# Tuning an antibody Fv against an Enterococcus SMI1/KNR4 family protein

Target: MRNGMLELTDRVGLDYYFVSLSTEKDSLVIRSLNNYCKPIDKAVKLAEIEELTFGAEGELDFICFDYEEEHYHFIDYGNHLMPFLSDILRPLSVSY

Starting Fv: VH: EVKLQESGPSLVKPSQTLSLTCSVTGDSVTSGIRSWIRQFPGNRLEYMGFVFRKDFTFYNPSLKSRISITRDTSKNQYYLDLNSVTTEDTAVYYCANHGKPYWGQGTTVTVSS VL: DIELTQSPATLSVTPGNSVSISCRASQSLDDDDDDLIIFWYQQKSHESPRLLIKYNNELESGIPSRFSGSGSGTDFTLSINSVETEDLAVYFCQQAVDPIPTFGGGTKLEIK

This is the structural model for those sequences.
């Protein structure tokens, strides 16, 4: 499990979430960090991830992908989110 | 080399708004999570909040609606506004980078009649 | 919020001896990947804090190897082996698990 910041673009618009990330068998589970943060509860099936991208913008590393018409953009705020997500997601990006 | 430099008044009266500027050199203000941290007499540190791209902000709940952190990319600066100050807001104020931590020199602000 | 409690508040040491500074978190800082999101800072008089240790046990570039960090769960330690006179400072722990980090109250290291 690892904490992070998610920029999510959905049908309503773009917003930021503080999240707790974990894995269940074949999914990335995304839940709000605590009861005081904006609520979010998502389960992303790894096999259905599209447009997976790893990159950097200035001093910030990011990982982003599309899933079910939503754009997920994860930002590491200094808590090693990127190594955690890379271990889960990088095997998927080899399909390029 | 990235450098953060605080500027603003050293004396503010109770009930006024404390306004500080952080000038960023050696990097774009948009290239990081730009924060304010204060240190009270007696050494206690308090993280106040940050501004991020698309003007996303997140604030320490202890400061709630009193705090505003904004940025101006054309001047490469970001700002702290703290409303309705009291003597308990007397502190050294630092601008700082979140995640990849480096700090400005700090500026002392005294809230006094 | 995760509170950090440092002890002792003040520590006095003869140069050449070793010291340990404790930081206790109000809840566990562990995660599944063995990363411990705790940082240690040194603040000398009239200066801003300087990062010493990141991620519990990673020495920041340019910091002397006599500084080290350790711990797990709720209990973390900064160790200074063979203290030198320039180590006179206040030392702070910081957690970065939450987006709004919190700091310990500080430990003042005095040199005899």
């Amino acid at each position: 499990m690892r904490n992070g910041m998610l920029e999510l673009t959905d049908r309503v618009g773009l917003d930021y979430y503080f999240v707790s990330l974990s894995t269940e068998k074949d999914s990335l589970v995304i839940r709000s960090l605590n009861n005081y943060c904006k609520p979010i509860d998502k389960a992303v099936k790894l096999a259905e991830i599209e447009e997976l991208t790893f990159g950097a913008e200035g001093e910030l590393d990011f990982i982003c992908f599309d899933y079910e018409e939503e754009h997920y953009h994860f930002i590491d705020y200094g808590n090693h989110l990127m190594p955690f997500l890379s271990d889960i997601l990088r095997p998927l990006s080899v399909s390029y | 080399e990235v450098k953060l430099q605080e500027s603003g008044p050293s004396l503010v009266k109770p009930s006024q708004t404390l306004s500080l500027t952080c000038s960023v050199t050696g990097d774009s203000v948009t290239s990081g999570i730009r924060s304010w941290i204060r240190q009270f007499p007696g050494n206690r540190l308090e993280y106040m909040g940050f501004v991020f791209r698309k003007d996303f902000t997140f604030y320490n709940p202890s400061l709630k609606s009193r705090i505003s952190i904004t940025r101006d990319t054309s001047k490469n600066q970001y700002y702290l506004d703290l409303n309705s100050v009291t003597t308990e807001d007397t502190a050294v104020y630092y601008c700082a980078n979140h995640g990849k931590p480096y700090w400005g020199q700090g500026t002392t602000v005294t809230v006094s009649s | 919020d995760i509170e950090l409690t440092q002890s002792p508040a003040t520590l006095s040491v003869t140069p050449g001896n070793s010291v340990s500074i404790s930081c206790r978190a109000s809840q566990s800082l562990d995660d599944d990947d063995d990363d411990l999101i705790i940082f240690w800072y040194q603040q000398k008089s009239h200066e801003s804090p300087r990062l010493l240790i990141k991620y519990n046990n990673e020495l920041e570039s340019g910091i002397p190897s006599r500084f080290s960090g350790s711990g797990s769960g709720t209990d973390f330690t900064l160790s200074i082996n063979s203290v030198e006179t320039e180590d006179l400072a206040v030392y702070f722990c910081q957690q970065a698990v939450d987006p709004i980090p919190t700091f310990g109250g500080g430990t003042k290291l005095e040199i005899k």

The site combines a largely hydrophobic strand surface (Met5, Tyr16, Phe18, Leu60, Ile75), an acidic stretch (Glu57 to Asp61), the Tyr77 to His80 loop and the N-terminus. Binder residues are marked HC (heavy chain) or LC (light chain), and unmarked residues are the target's. Numbering is sequential along each chain.

All structures and binding outcomes here are computed, with no experiment behind them. Each design modifies the incumbent, the best design so far.

## 1. LC I37P + LC A96S

LC Ile37 rests against Asn79, while LC Ala96 grazes Tyr77 and Asn79. With both substitutions in place, the target is predicted to be engaged better, and this becomes the incumbent. The proline keeps the Asn79 contact and the serine meets Gly78. A stiffer CDR-L1 or a snugger fit might explain the gain.

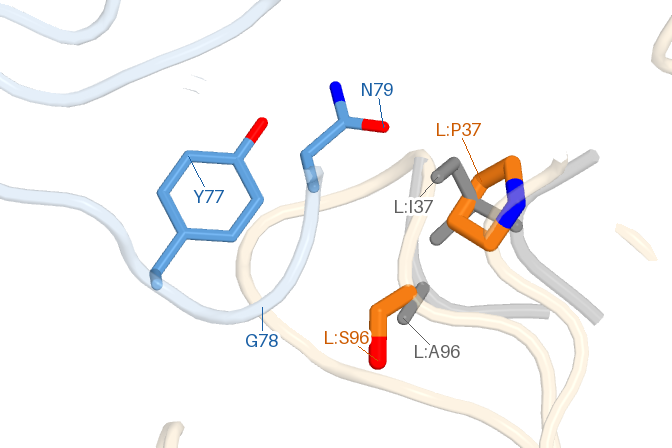
LC I37P + LC A96S beside Tyr77, Gly78 and Asn79, with old side chains gray, new ones orange and target residues blue. Throughout, dashed lines are the polar contacts of just the one model drawn; the text goes by what most predictions agree on, which may be fewer bonds.

## 2. HC F50M + HC F56E

Both phenylalanines contact Met5 and Phe18, and HC Phe56 also reaches Tyr16. This variant engages the target less strongly than the incumbent in the model. The methionine finds no lasting contact and the glutamate keeps only Tyr16, probably leaving the hydrophobic surface poorly covered.

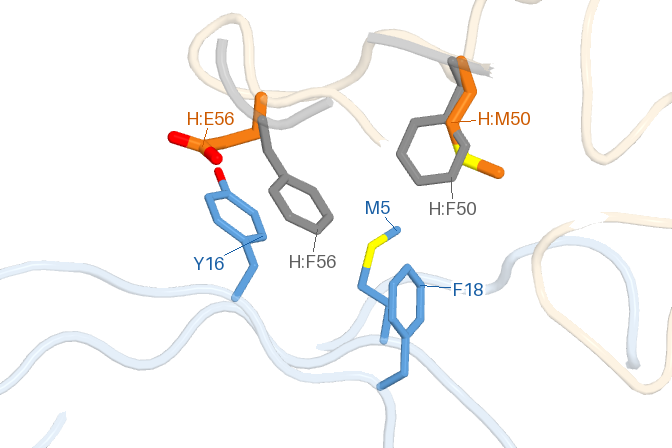
HC F50M + HC F56E with Met5, Tyr16 and Phe18.

## 3. LC D31E

LC Asp31 lies against Met1. We'd expect binding on par with the incumbent's, so the aspartate stays. The longer glutamate makes no consistent contact, suggesting that touching Met1 matters little.

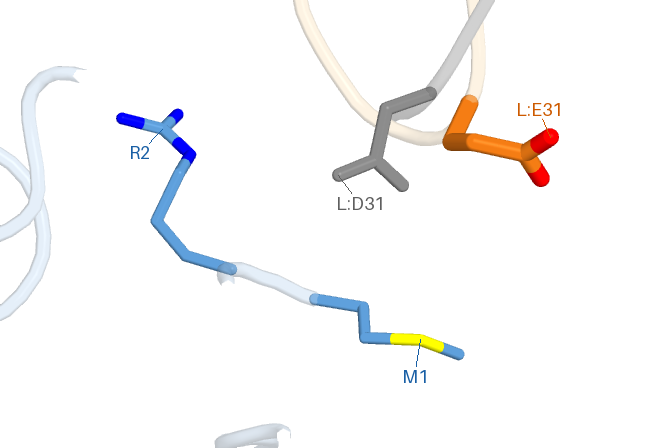
LC D31E with Met1 and Arg2.

## 4. HC I33R + LC Y55N

HC Ile33 sits against Leu60, Ile75 and Tyr77, and LC Tyr55 covers Gly78 to His80. The pair is predicted to make the binder less potent. The arginine retains only Tyr77, the asparagine hardly reaches its loop, and HC His98 loses Tyr77. Placing a charge among hydrophobic side chains is one plausible cost.

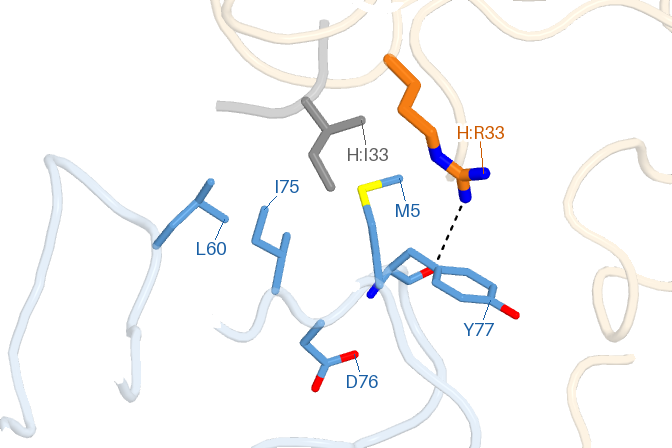
HC I33R with Leu60, Ile75 and Tyr77.

## 5. LC E58Q

LC Glu58 only brushes His80. The predicted change in binding is nil, and the incumbent stands. Glutamine sits just as loosely, so the charge seems unimportant.

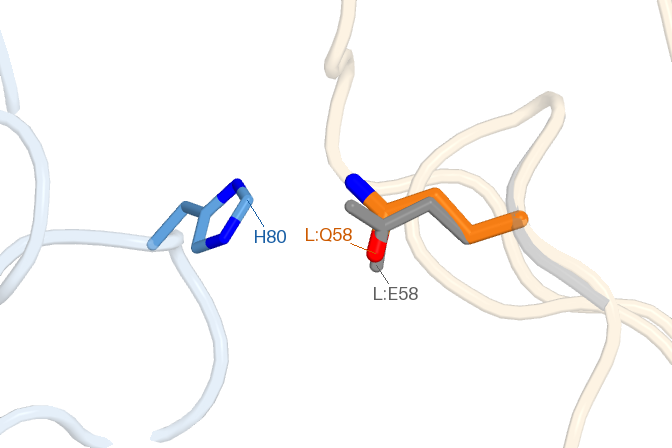
LC E58Q with His80.

## 6. HC H98M + LC Y55L

HC His98 lies against Tyr77 and hydrogen-bonds to its backbone, while LC Tyr55 spans Gly78 to His80. Computed affinity is maintained, and neither substitution is adopted. Methionine still contacts Tyr77 and leucine keeps His80, so the hydrogen bond and the binder's tyrosine ring both look replaceable.

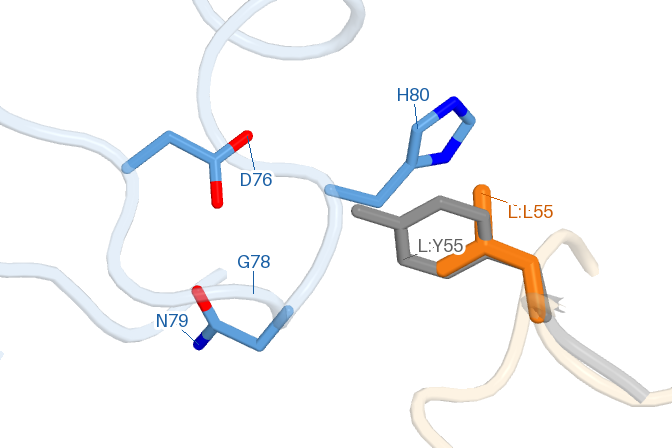
LC Y55L with Gly78, Asn79 and His80.

## 7. LC S96A + LC V97N

LC Ser96 touches Gly78, and the backbone of LC Val97 hydrogen-bonds to Asn3 and Tyr77. Predicted engagement matches that of the incumbent, which stays. Alanine still touches Gly78, and the hydrogen bonds survive, presumably because they need no particular side chain.

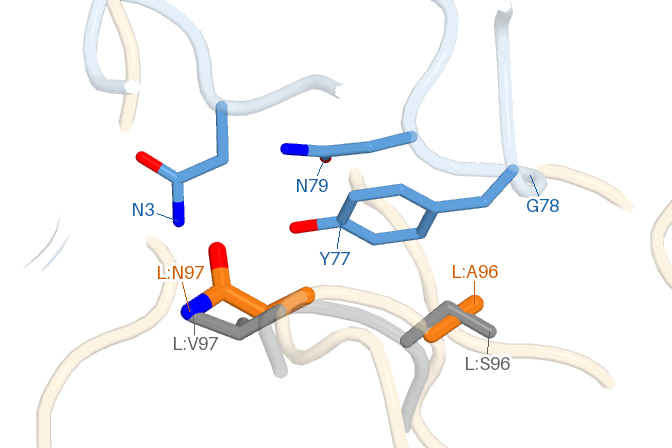
LC S96A + LC V97N with Asn3, Tyr77 and Gly78.

## 8. HC T30I + HC S31N

HC Thr30 has no regular partner, and HC Ser31 skims Glu57 to Leu60. The variant is modelled to bind about as strongly as the incumbent and is set aside. Isoleucine stays out of contact. Asparagine meets Glu57 and Gly58 and forms a backbone-to-backbone hydrogen bond with Glu59, without evident benefit.

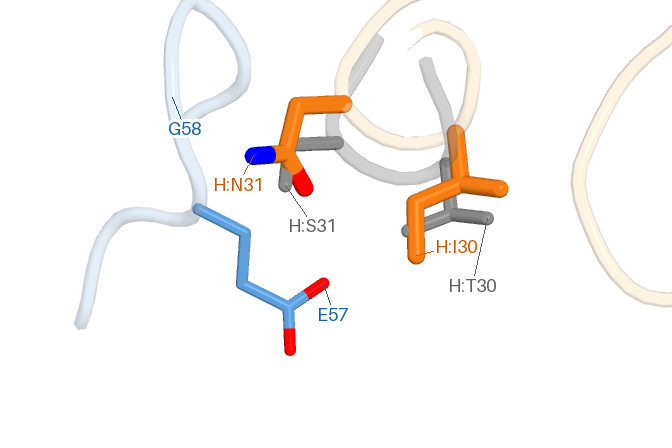
HC T30I + HC S31N with Glu57 and Gly58.

## 9. LC V97Y

LC Val97 holds Asn3 and Tyr77 through its backbone. We'd expect stronger binding from this variant, which becomes the incumbent. Tyrosine preserves both hydrogen bonds and also packs against Asn3. That extra surface, which neither valine nor asparagine supplies, is the likely benefit.

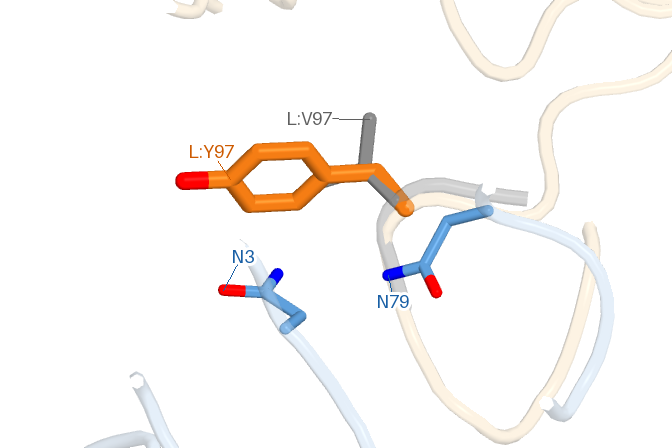
LC V97Y with Asn3 and Asn79.

## 10. HC S31N + HC F58L

HC Ser31 now contacts Glu57, and HC Phe58 contacts Phe18. Together the substitutions are predicted to make a more potent binder, and both carry forward. Asparagine keeps Glu57, leucine reaches both Phe18 and Tyr36, and HC Asp27 gains a hydrogen bond to the Glu59 backbone. Design 8's neutral result hints that the leucine helps, but neither substitution is tested alone.

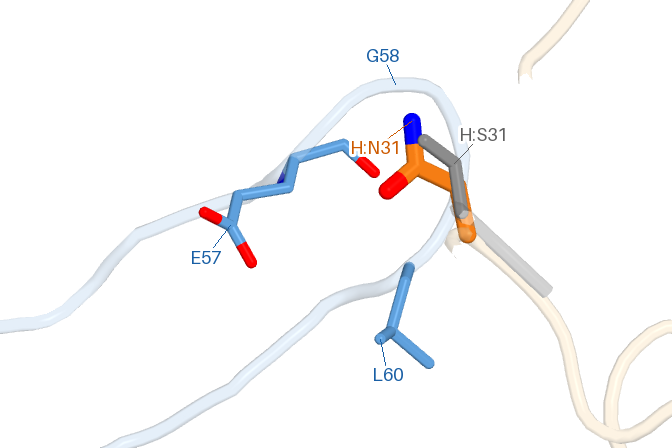
HC S31N with Glu57, Gly58 and Leu60.

## 11. HC R53M

HC Arg53 forms a salt bridge with Glu57. Predicted binding drops sharply, so the arginine stays. Methionine makes only a backbone hydrogen bond to Tyr16, and HC Val2, HC Asp27 and HC Asn31 lose their hold on Glu57 and Glu59. The arginine probably anchors the heavy chain along this acidic stretch.

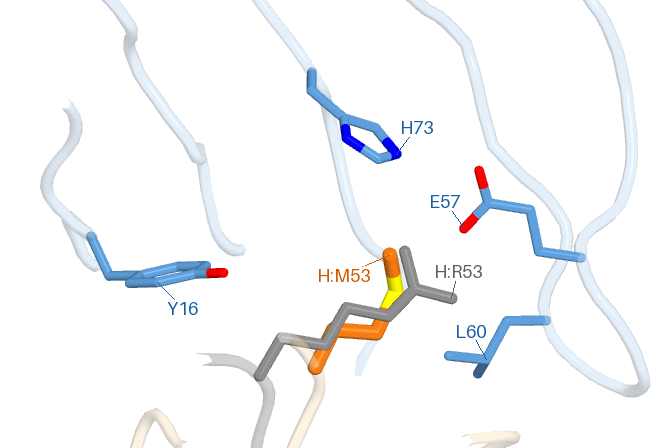
HC R53M with Tyr16, Glu57 and His73.

## 12. HC K54M + LC P99W

HC Lys54 lies on Leu14 and Tyr16, and LC Pro99 nestles among Phe18, Leu33, Tyr36 and Tyr77. Computed affinity worsens relative to the incumbent. Methionine loses Tyr16, and tryptophan loses Leu33 and Tyr77. The larger ring may not fit the proline's niche, though either substitution could be responsible.

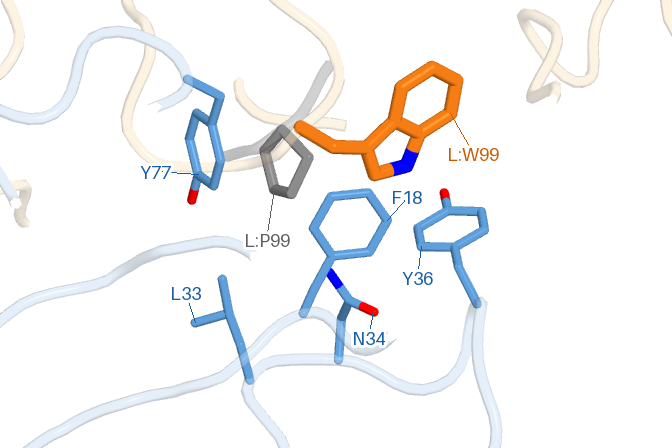
LC P99W with Phe18, Leu33, Tyr36 and Tyr77.

## 13. LC D33Y + LC P37R

LC Asp33 pairs with the charge of Arg2, while LC Pro37 sits just off Gly78 and Asn79. With these substitutions, predicted engagement is far worse than the incumbent's. Tyrosine trades the salt bridge for packing against Arg2 and Phe84. The new arginine hydrogen-bonds to the Asn79 backbone but lands near Arg2, so lost attraction and added repulsion may compound.

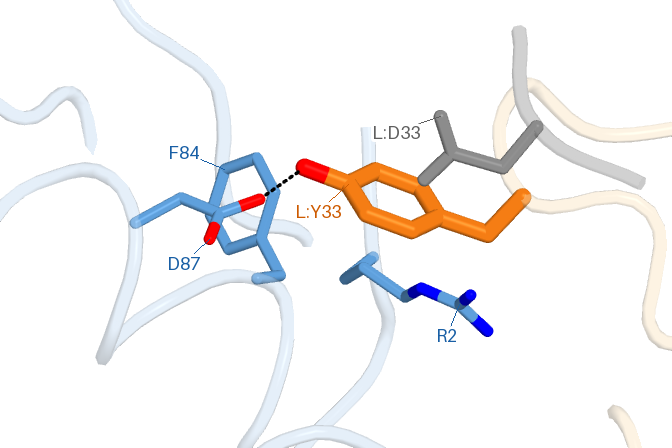
LC D33Y with Arg2 and Phe84.

## 14. HC Y102K + LC D31I

HC Tyr102 grazes Glu59, and LC Asp31 now touches Met1 and salt-bridges to Arg2. The model has this variant binding about as strongly, leaving the incumbent in place. Lysine finds no stable partner, while isoleucine packs against Met1 and Arg2. The neighboring LC Asp33 and LC Asp35 probably satisfy Arg2 well enough.

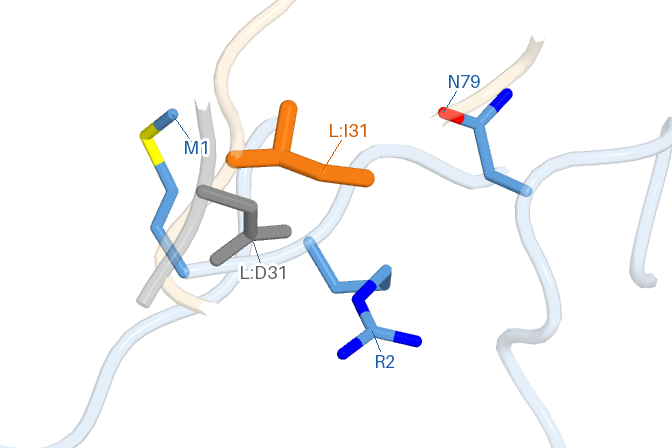
LC D31I with Met1 and Arg2.

## 15. HC N31T + HC F56L

HC Asn31 touches Glu57, and HC Phe56 spans Met5, Tyr16, Phe18 and Cys37. We'd expect weaker binding than the incumbent's. Threonine preserves the Glu57 contact, whereas leucine keeps only Tyr16. That points toward the lost ring, suggesting hydrophobicity alone is insufficient here.

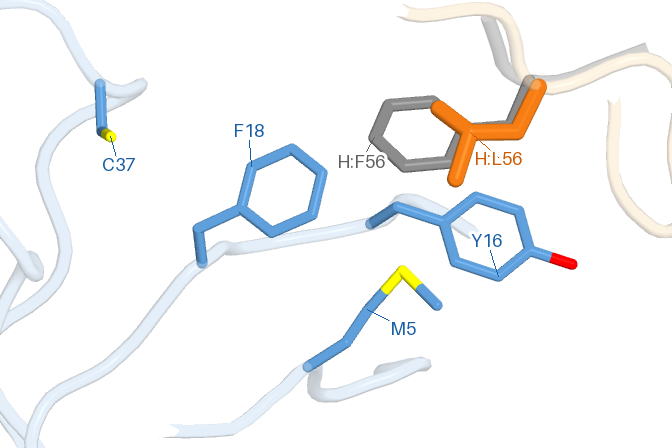
HC F56L with Met5, Tyr16, Phe18 and Cys37.

## 16. HC F52A

HC Phe52 sits among Met5, Tyr16, Leu60 and Ile75. This substitution is predicted to lower potency relative to the incumbent. Alanine scarcely reaches even Met5, likely leaving a gap over the hydrophobic strands.

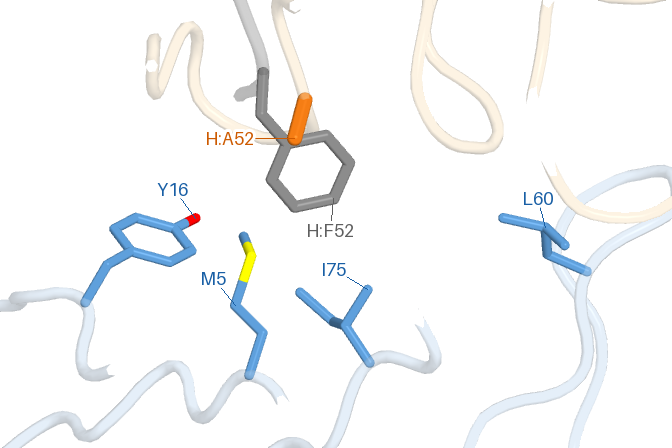
HC F52A with Met5, Tyr16, Leu60 and Ile75.

## 17. HC R53K + HC F56R

HC Arg53 pairs with Glu57, and HC Phe56 covers Met5, Tyr16, Phe18 and Cys37. The predicted change from the incumbent is a large decrease in binding. Lysine bridges Glu7 and Glu57, and the new arginine bridges Asp15 but keeps only Tyr16 of the ring's partners. Salt bridges apparently cannot replace that packing. Lysine may also be an imperfect anchor, since the neighboring contacts lost in design 11 vanish again.

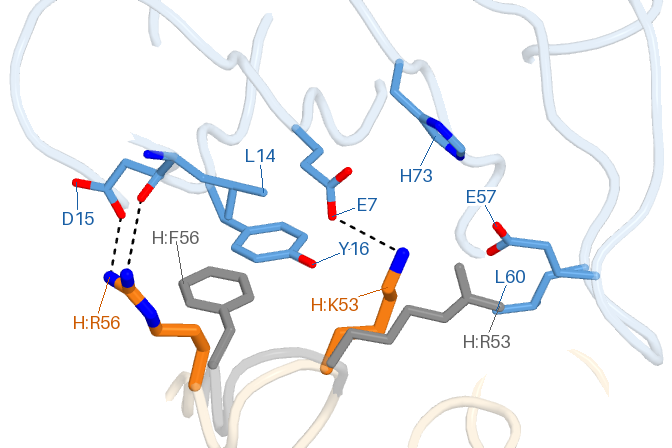
HC R53K + HC F56R with Glu7, Asp15, Tyr16 and Glu57.

## 18. HC F50A + LC E58I

HC Phe50 rests on Phe18, and LC Glu58 brushes His80. Computed affinity falls far below the incumbent's. Neither new side chain holds a contact, and HC Phe52 slips off Leu60 and Ile75, as in design 2. HC Phe50 may brace its neighbor, making it a likelier cause than the peripheral light-chain substitution.

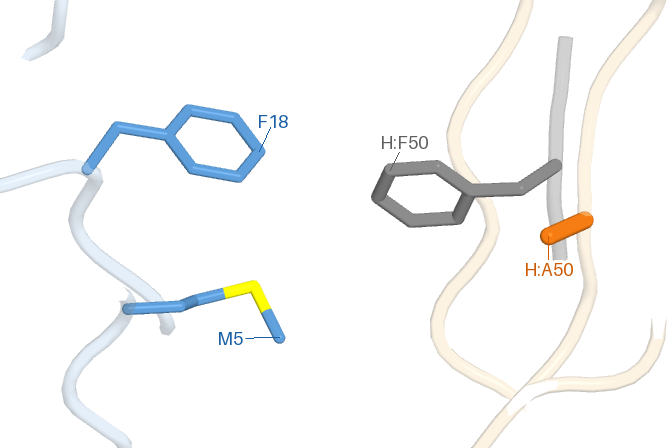
HC F50A with Met5 and Phe18.

## What the predictions favor

The best overall is design 10, carrying HC S31N + HC F58L + LC I37P + LC A96S + LC V97Y. It is predicted to bind far better than the starting Fv, with a confidently modelled interface.

Final Fv: VH: EVKLQESGPSLVKPSQTLSLTCSVTGDSVTNGIRSWIRQFPGNRLEYMGFVFRKDFTLYNPSLKSRISITRDTSKNQYYLDLNSVTTEDTAVYYCANHGKPYWGQGTTVTVSS VL: DIELTQSPATLSVTPGNSVSISCRASQSLDDDDDDLPIFWYQQKSHESPRLLIKYNNELESGIPSRFSGSGSGTDFTLSINSVETEDLAVYFCQQSYDPIPTFGGGTKLEIK

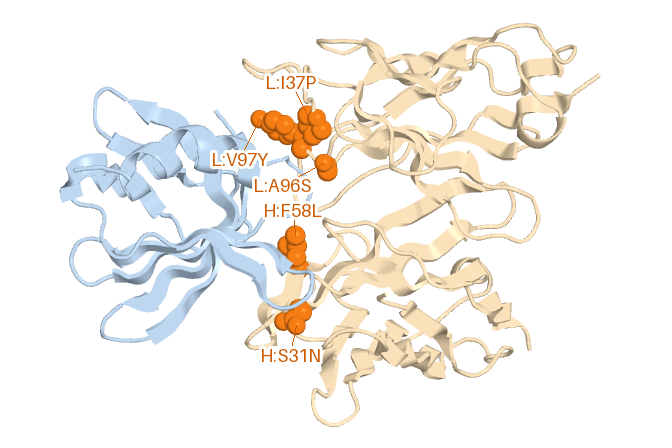
The final complex, with the target pale blue, the binder pale orange and side chains that differ from the start as orange spheres.

The predictions favor aromatic cover for the hydrophobic strands from HC Phe50, HC Phe52 and HC Phe56, flanked by HC Ile33, HC Leu58 and the compact LC Pro99. Around that core, they favor HC Arg53 facing Glu57, an acidic CDR-L1 facing Arg2, and LC Tyr97 against Asn3. Single substitutions establish the preferences only at HC 52, HC 53 and LC 97, and the rest are inferred from pairs.

LC 31, LC 58, HC 30, HC 98 and HC 102 appear more forgiving. The models argue against shrinking the core aromatics, putting charges on the hydrophobic surface, removing the charge at HC 53, or making CDR-L1 more positive near Arg2.